# Substitutions in a minibinder against a GPW/gp25 family protein

The target was a GPW/gp25 family protein from Bacillota.

Target sequence: MIDYQEVTIQNINFSAIGAQEIYENLRILYTTPEGSIPFDREFGINMAFLDQPTQIAQGRLIVEYTEKTKRFEPRAVVQEVLFDQDEQTGHLQPKVVIAIDLE

Starting binder sequence: SRLEVPIPKEDFKPLDEQSPKMQLRIVKRLLPKKIKEGSMSKEEIIEALKEHIDILKKQREKKKGNKQFVKDADELISQLEEILKKVEAAQ

Co-folded model of the target and the binder:
Amino acid sequence: MIDYQEVTIQNINFSAIGAQEIYENLRILYTTPEGSIPFDREFGINMAFLDQPTQIAQGRLIVEYTEKTKRFEPRAVVQEVLFDQDEQTGHLQPKVVIAIDLE
Amino acid sequence: SRLEVPIPKEDFKPLDEQSPKMQLRIVKRLLPKKIKEGSMSKEEIIEALKEHIDILKKQREKKKGNKQFVKDADELISQLEEILKKVEAAQ
Repeated sequence: MIDYQEVTIQNINFSAIGAQEIYENLRILYTTPEGSIPFDREFGINMAFLDQPTQIAQGRLIVEYTEKTKRFEPRAVVQEVLFDQDEQTGHLQPKVVIAIDLE
Repeated sequence: SRLEVPIPKEDFKPLDEQSPKMQLRIVKRLLPKKIKEGSMSKEEIIEALKEHIDILKKQREKKKGNKQFVKDADELISQLEEILKKVEAAQ
């Protein structure tokens, strides 16, 4: 897992710092339940639909990650959402693939 | 140009289950943004800070047997209370 290291190679002084900042912002956004932050109750990911069947949950998560990224970290654009799925639990293990523009 | 953000299930936690260090990172990111945007009144910011401090104090009491957690929580509480005093004093 060194994909963000590949982003940092382009321009160590500026692009690496910017990409790391965006990565950290997205980690926080994607790991915080919506409603839990007193300063902004819309910040975070709505996980209420994780109790739904896998195909429905996947579709809703794609929309959720895309919309929340656009709102809370607009320098990043969601390109795809990959899912690792535990067949026994039905739990989704998402990985969000991001394109960033640091102009 | 490609950045992968893995989201392990164990990292997805409500605020009252996140470490004090992570809670501080969230506050430092969001509070300046809300102040800059002017989207919250002074009173709304004060109430949000008080709510966050209360959450952390309850978390601290629940986990008071963990010395490192208590130390980290006390540091965050101190920083949040300092911020609250500054906001209360602001015009």

All structures, and all verdicts on whether binding rose, fell or held steady, came from computation rather than measurement.

## 1. L3Y

L3Y left predicted affinity about the same, so the starting design remained the incumbent, the best design so far. In the binder's N-terminal strand, L3 had rested against target Y23, whereas tyrosine lay against target I98 and I100. Both formed a backbone hydrogen bond with target I98, so the substitution apparently traded comparable hydrophobic contacts while preserving the strand pairing.

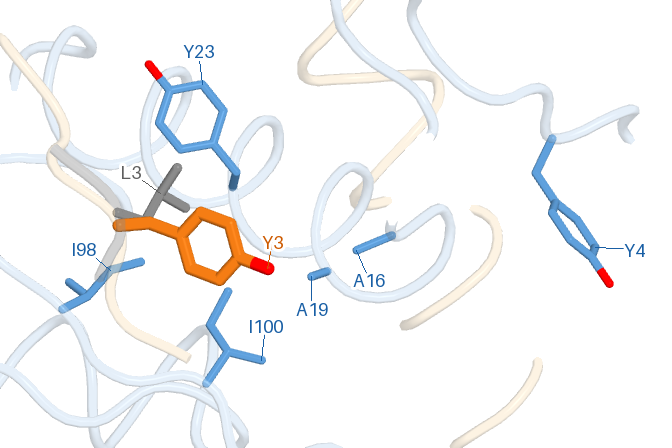
L3Y near target Y23, I98 and I100, with the old side chain in gray, the new one in orange and target residues in blue. In every panel, a dashed line is a polar contact in that particular model; a bond that most other predictions lack is treated as absent in the text.

## 2. R29A/E51V

The double mutant R29A/E51V matched the incumbent in predicted affinity and was not kept. In the binder's first helix, R29 had hydrogen-bonded to the backbone of target N25 and F72 and leaned on N25 and F43; alanine only grazed target N25 and I28. In the second helix, valine kept E51's contact with target P38 but lost its salt bridge to R41. Either these polar interactions were worth little, or the substitutions offset each other.

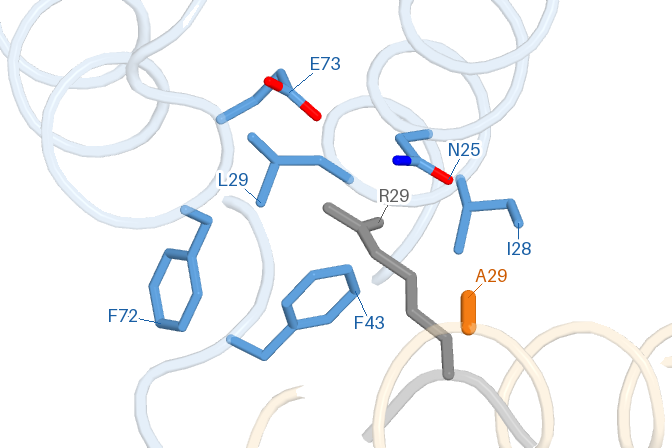
R29A beside target N25, I28, F43 and F72.

## 3. R29L

With R29L, predicted affinity was higher, and this mutant became the incumbent. Leucine gave up arginine's hydrogen bonds but stayed against target N25 and F43, while binder L30 exchanged target I37 for F39 and F72. The site probably suited a nonpolar side chain long enough to reach the F43 ring, which alanine had not done.

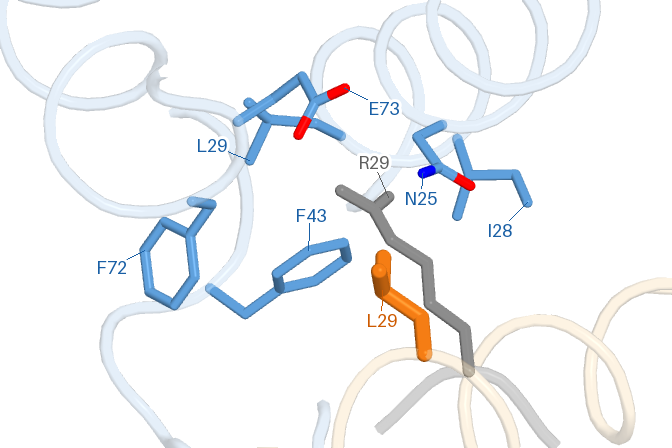
R29L beside target N25, I28, F43 and F72.

## 4. L3Y/F12I

L3Y/F12I gave much higher predicted affinity, and both substitutions joined R29L in the incumbent. Binder Y3 kept its backbone bond and lay against target A19, I98 and I100. In the loop after the strand, isoleucine retained F12's contacts with target T31, P33 and M47 but shed those with Y30, T32, I45 and L50.

The neutral result for L3Y in mutant 1 pointed toward F12I or a combined effect, although F12I was never tested alone. A smaller side chain may have let the loop settle more easily, but the contacts did not explain so large a gain.

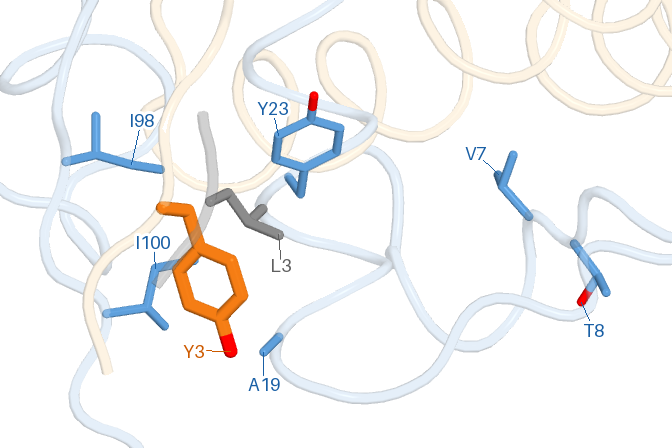
L3Y, from the double mutant, among target A19, Y23, I98 and I100.

## 5. R2K/K28S

Predicted affinity hardly moved with R2K/K28S, and the incumbent stayed. In the strand, lysine lost R2's packing against target V97 and merely brushed Q79, I98 and A99. In the first helix, serine sat against target I12 and F14, which binder K28 had only skimmed. A small loss and a small gain may have cancelled, or neither mattered.

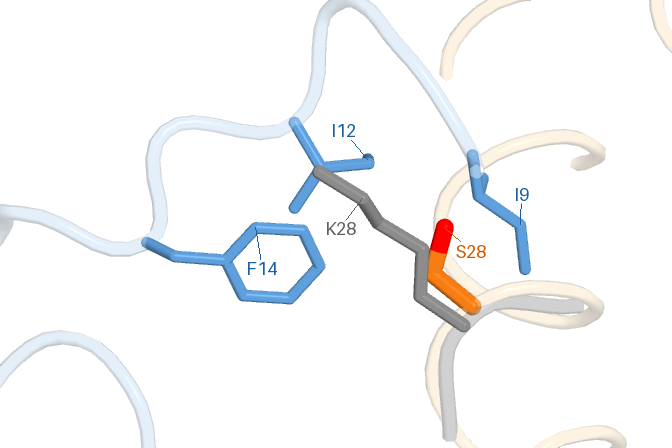
K28S near target I9, I12 and F14.

## 6. K28V

K28V made no appreciable difference to predicted affinity and was set aside. Lysine's glancing contact with target I12 and F14 gave way to an equally light touch on target I9. Although valine matched this patch in hydrophobic character, it apparently buried too little surface to help.

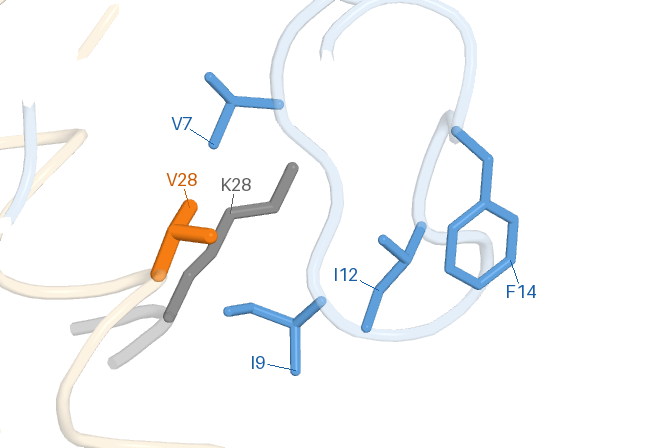
K28V near target V7, I9, I12 and F14.

## 7. I7W

Predicted affinity was much lower for I7W, which was discarded. Just past the binder's strand, I7 had nestled against target Y30, Y65 and P94 and made a backbone hydrogen bond to P94. Tryptophan instead met target Y23, L26, Y30 and V96, and the binder shifted on the target. The backbone bonds from binder S1 to target I100 and from binder Y3 to target I98 also disappeared, suggesting that the bulky ring could not fit without prying the strand loose.

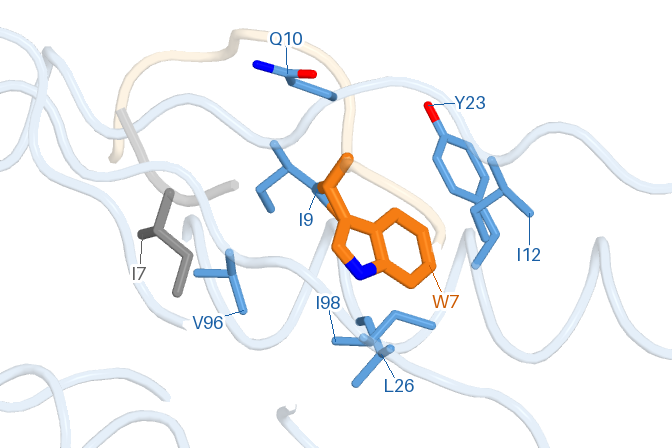
I7W near target Y23, L26, V96 and I98, with the old binder superimposed on the new pose.

## 8. L15R

L15R also had much lower predicted affinity than the incumbent and was dropped. Binder loop residue L15 had covered target I37 and P38, whereas arginine scarcely reached S36, I37 and P38. A new salt bridge from binder R25 to target E24 evidently did not compensate. The likely cost was losing a snug hydrophobic partner for a largely nonpolar surface.

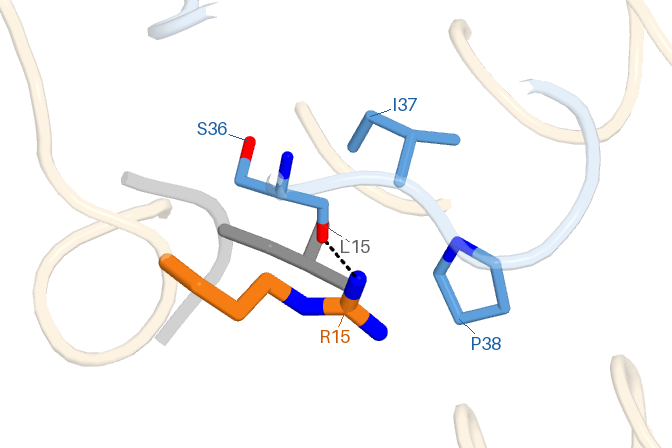
L15R beside target S36, I37 and P38, with the old binder superimposed on the new pose.

## 9. R2N

R2N preserved predicted affinity without displacing the incumbent. Asparagine lay against target V97, as arginine had. Together with the lysine in mutant 5, this suggested that the position needed neither a long side chain nor a positive charge.

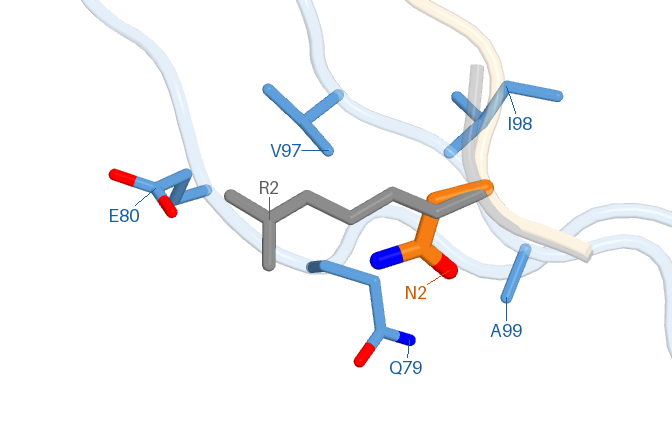
R2N near target Q79, V97 and A99.

## 10. K33H/E51D

The pair K33H/E51D lowered predicted affinity and was not carried forward. In the first helix, K33 had lightly touched target R71 and F72, and histidine grazed only R71. Binder D51 still met target P38 but lacked the salt bridge to R41, plausibly because aspartate is one methylene shorter than glutamate. That loss could not be assigned the blame, since two residues changed and mutant 2 had lost the same bridge at no net cost.

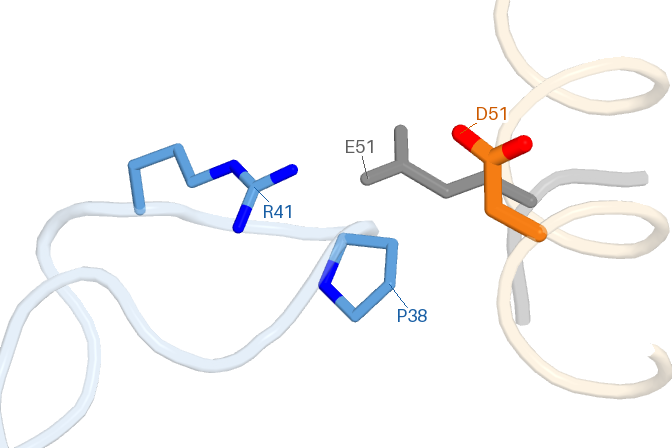
E51D beside target P38 and R41.

## 11. E4W

With E4W, predicted affinity was lower, and the incumbent stood. Binder strand residue E4 had lain along target K95 and formed a salt bridge with it. Tryptophan spread over target L82, K95 and V97 but could not pair with the charge. Charge complementarity seemed more valuable here than broader packing.

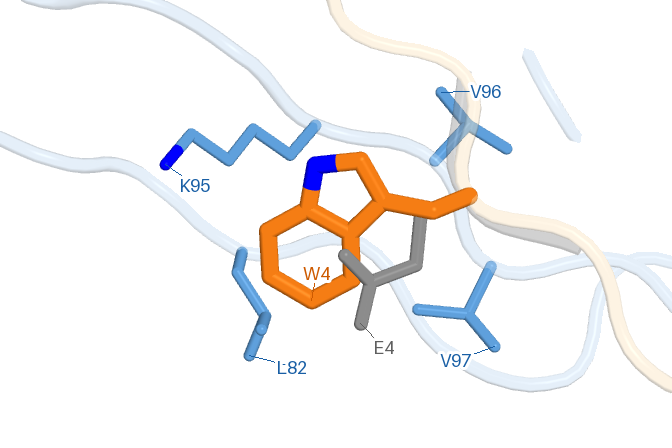
E4W among target L82, K95, V96 and V97.

## 12. L15V/Q18Y

L15V/Q18Y came out much lower in predicted affinity, and neither substitution was kept. In the binder's loop, valine touched target S36 and I37 but lost leucine's contact with P38. Tyrosine extended Q18's hydrogen bonding from target T32 to both T31 and T32, including their backbones. Meanwhile, binder I12 lost contact with target T31, and binder I26 with target F43. The added hydrogen bonds apparently failed to repay the disturbed packing, though either substitution could have been responsible.

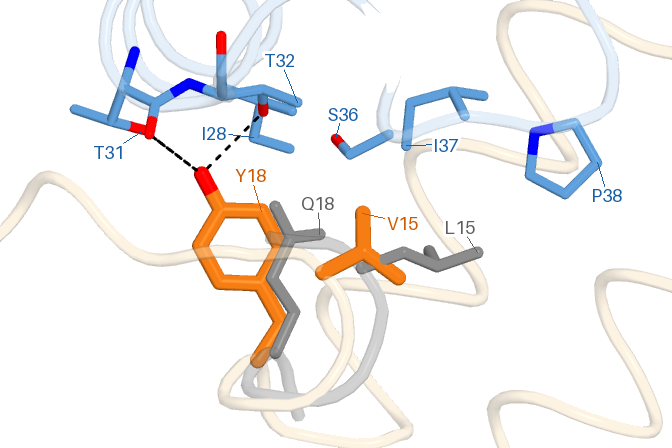
L15V and Q18Y near target T31, T32, S36, I37 and P38.

## 13. M22E

M22E yielded higher predicted affinity and was added to the incumbent. In the first helix, glutamate rested on target I28 just as methionine had, while the backbone of binder P6 lost a hydrogen bond to target R27. These contacts did not explain the gain. A negative charge near target R27 might have helped, but no salt bridge to it was seen.

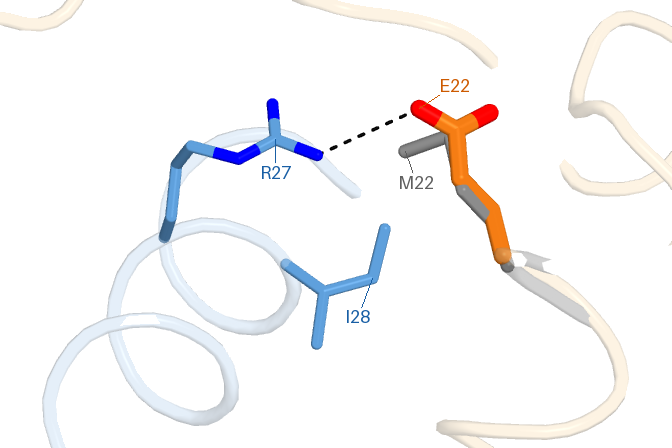
M22E beside target R27 and I28.

## 14. E82L

For E82L, predicted affinity was essentially unchanged, and the incumbent was retained. Neither side chain at this position in the third helix made lasting contact with the target, which probably accounted for the result. Elsewhere, binder K33 gained a hydrogen bond to the backbone of target R71, to no evident benefit.

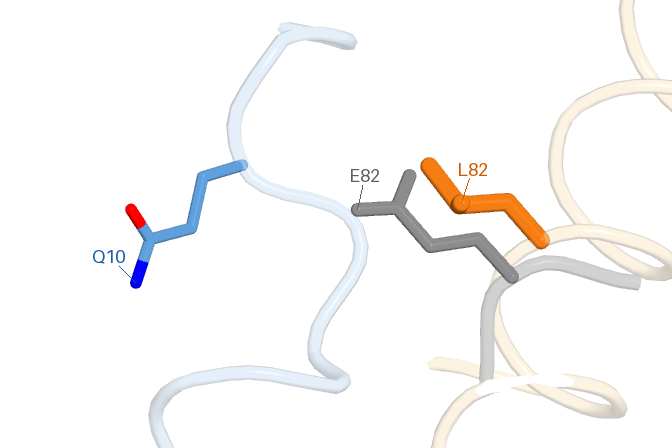
E82L shown with target Q10.

## 15. K36Q

K36Q was level with the incumbent in predicted affinity and was not adopted. At this position in the first helix, neither lysine nor glutamine engaged the target consistently. Binder Y3 picked up contact with target Y23, and binder R25 a hydrogen bond to the backbone of target E21, but these adjustments appeared to matter little.

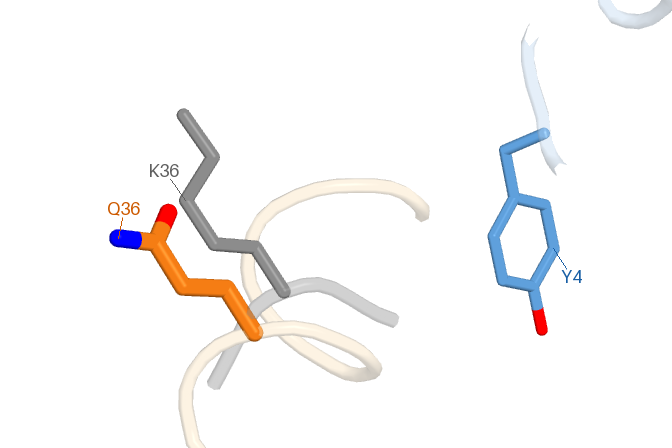
K36Q shown with target Y4.

## 16. K33Y/E51Q

Predicted affinity was lower with K33Y/E51Q, so the incumbent remained. Binder K33 had hydrogen-bonded to the backbone of target F72, whereas tyrosine only skimmed D40, R71 and F72. Binder Q51 stayed on target P38 but replaced the salt bridge to R41 with a hydrogen bond, and binder L15 lost its contact with target P38. Any of these changes could have contributed; as in mutant 10, the two positions could not be separated.

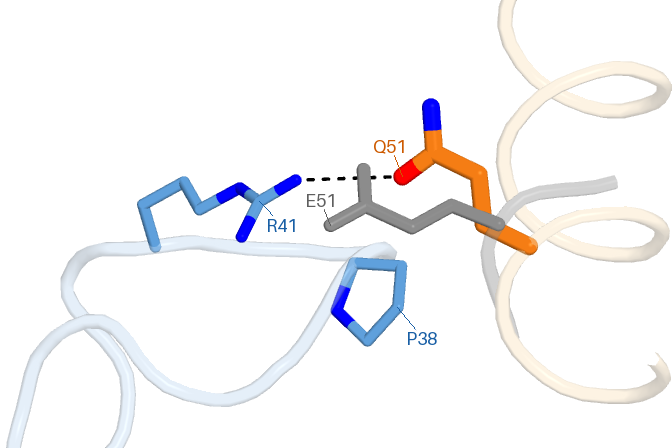
E51Q beside target P38 and R41.

## The final design

The best design overall was mutant 13, which carried L3Y/F12I/M22E/R29L. Its predicted affinity was much higher than that of the starting design, and its interface was modelled with confidence.

Final binder sequence: SRYEVPIPKEDIKPLDEQSPKEQLRIVKLLLPKKIKEGSMSKEEIIEALKEHIDILKKQREKKKGNKQFVKDADELISQLEEILKKVEAAQ

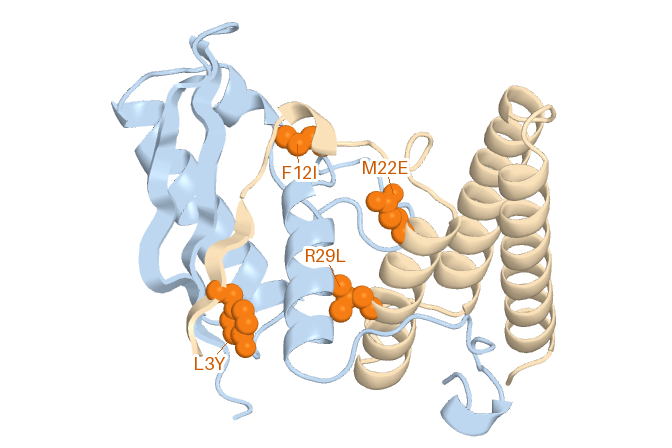
The whole final complex, with the target in pale blue, the binder in pale orange and side chains that differ from the start as orange spheres.

## What this target wanted from a binder

The predictions favored an N-terminal segment paired with the target's backbone, with binder S1, Y3, V5 and I7 bonded to target I100, I98, V96 and P94, respectively. Binder positions 2 and 3 tolerated the alternatives tried. Position 4 did better with an acidic partner for target K95, and position 7 with a compact hydrophobic residue against target Y30 and Y65.

In the binder's loop, the favored design placed isoleucine at 12, introduced together with Y3, against target T31, P33 and M47. It kept leucine at 15 over target I37 and P38, and glutamine at 18 bonded to target T32.

In the helices, the predictions preferred glutamate at binder position 22 and leucine at 29, the latter against target F43. Nonpolar binder residues, including V27, L30, L31 and L49, gathered around target F39, although they were never varied. Binder K33 and E51 were best left as a pair, while changes at 28, 36 and 82 offered no evident gain.

The predictions argued against tryptophan at binder positions 4 and 7, arginine at 15, and the combination L15V/Q18Y. Across these mutants, new contacts did not make up for disturbing an existing charge pair, strand pairing or close hydrophobic fit.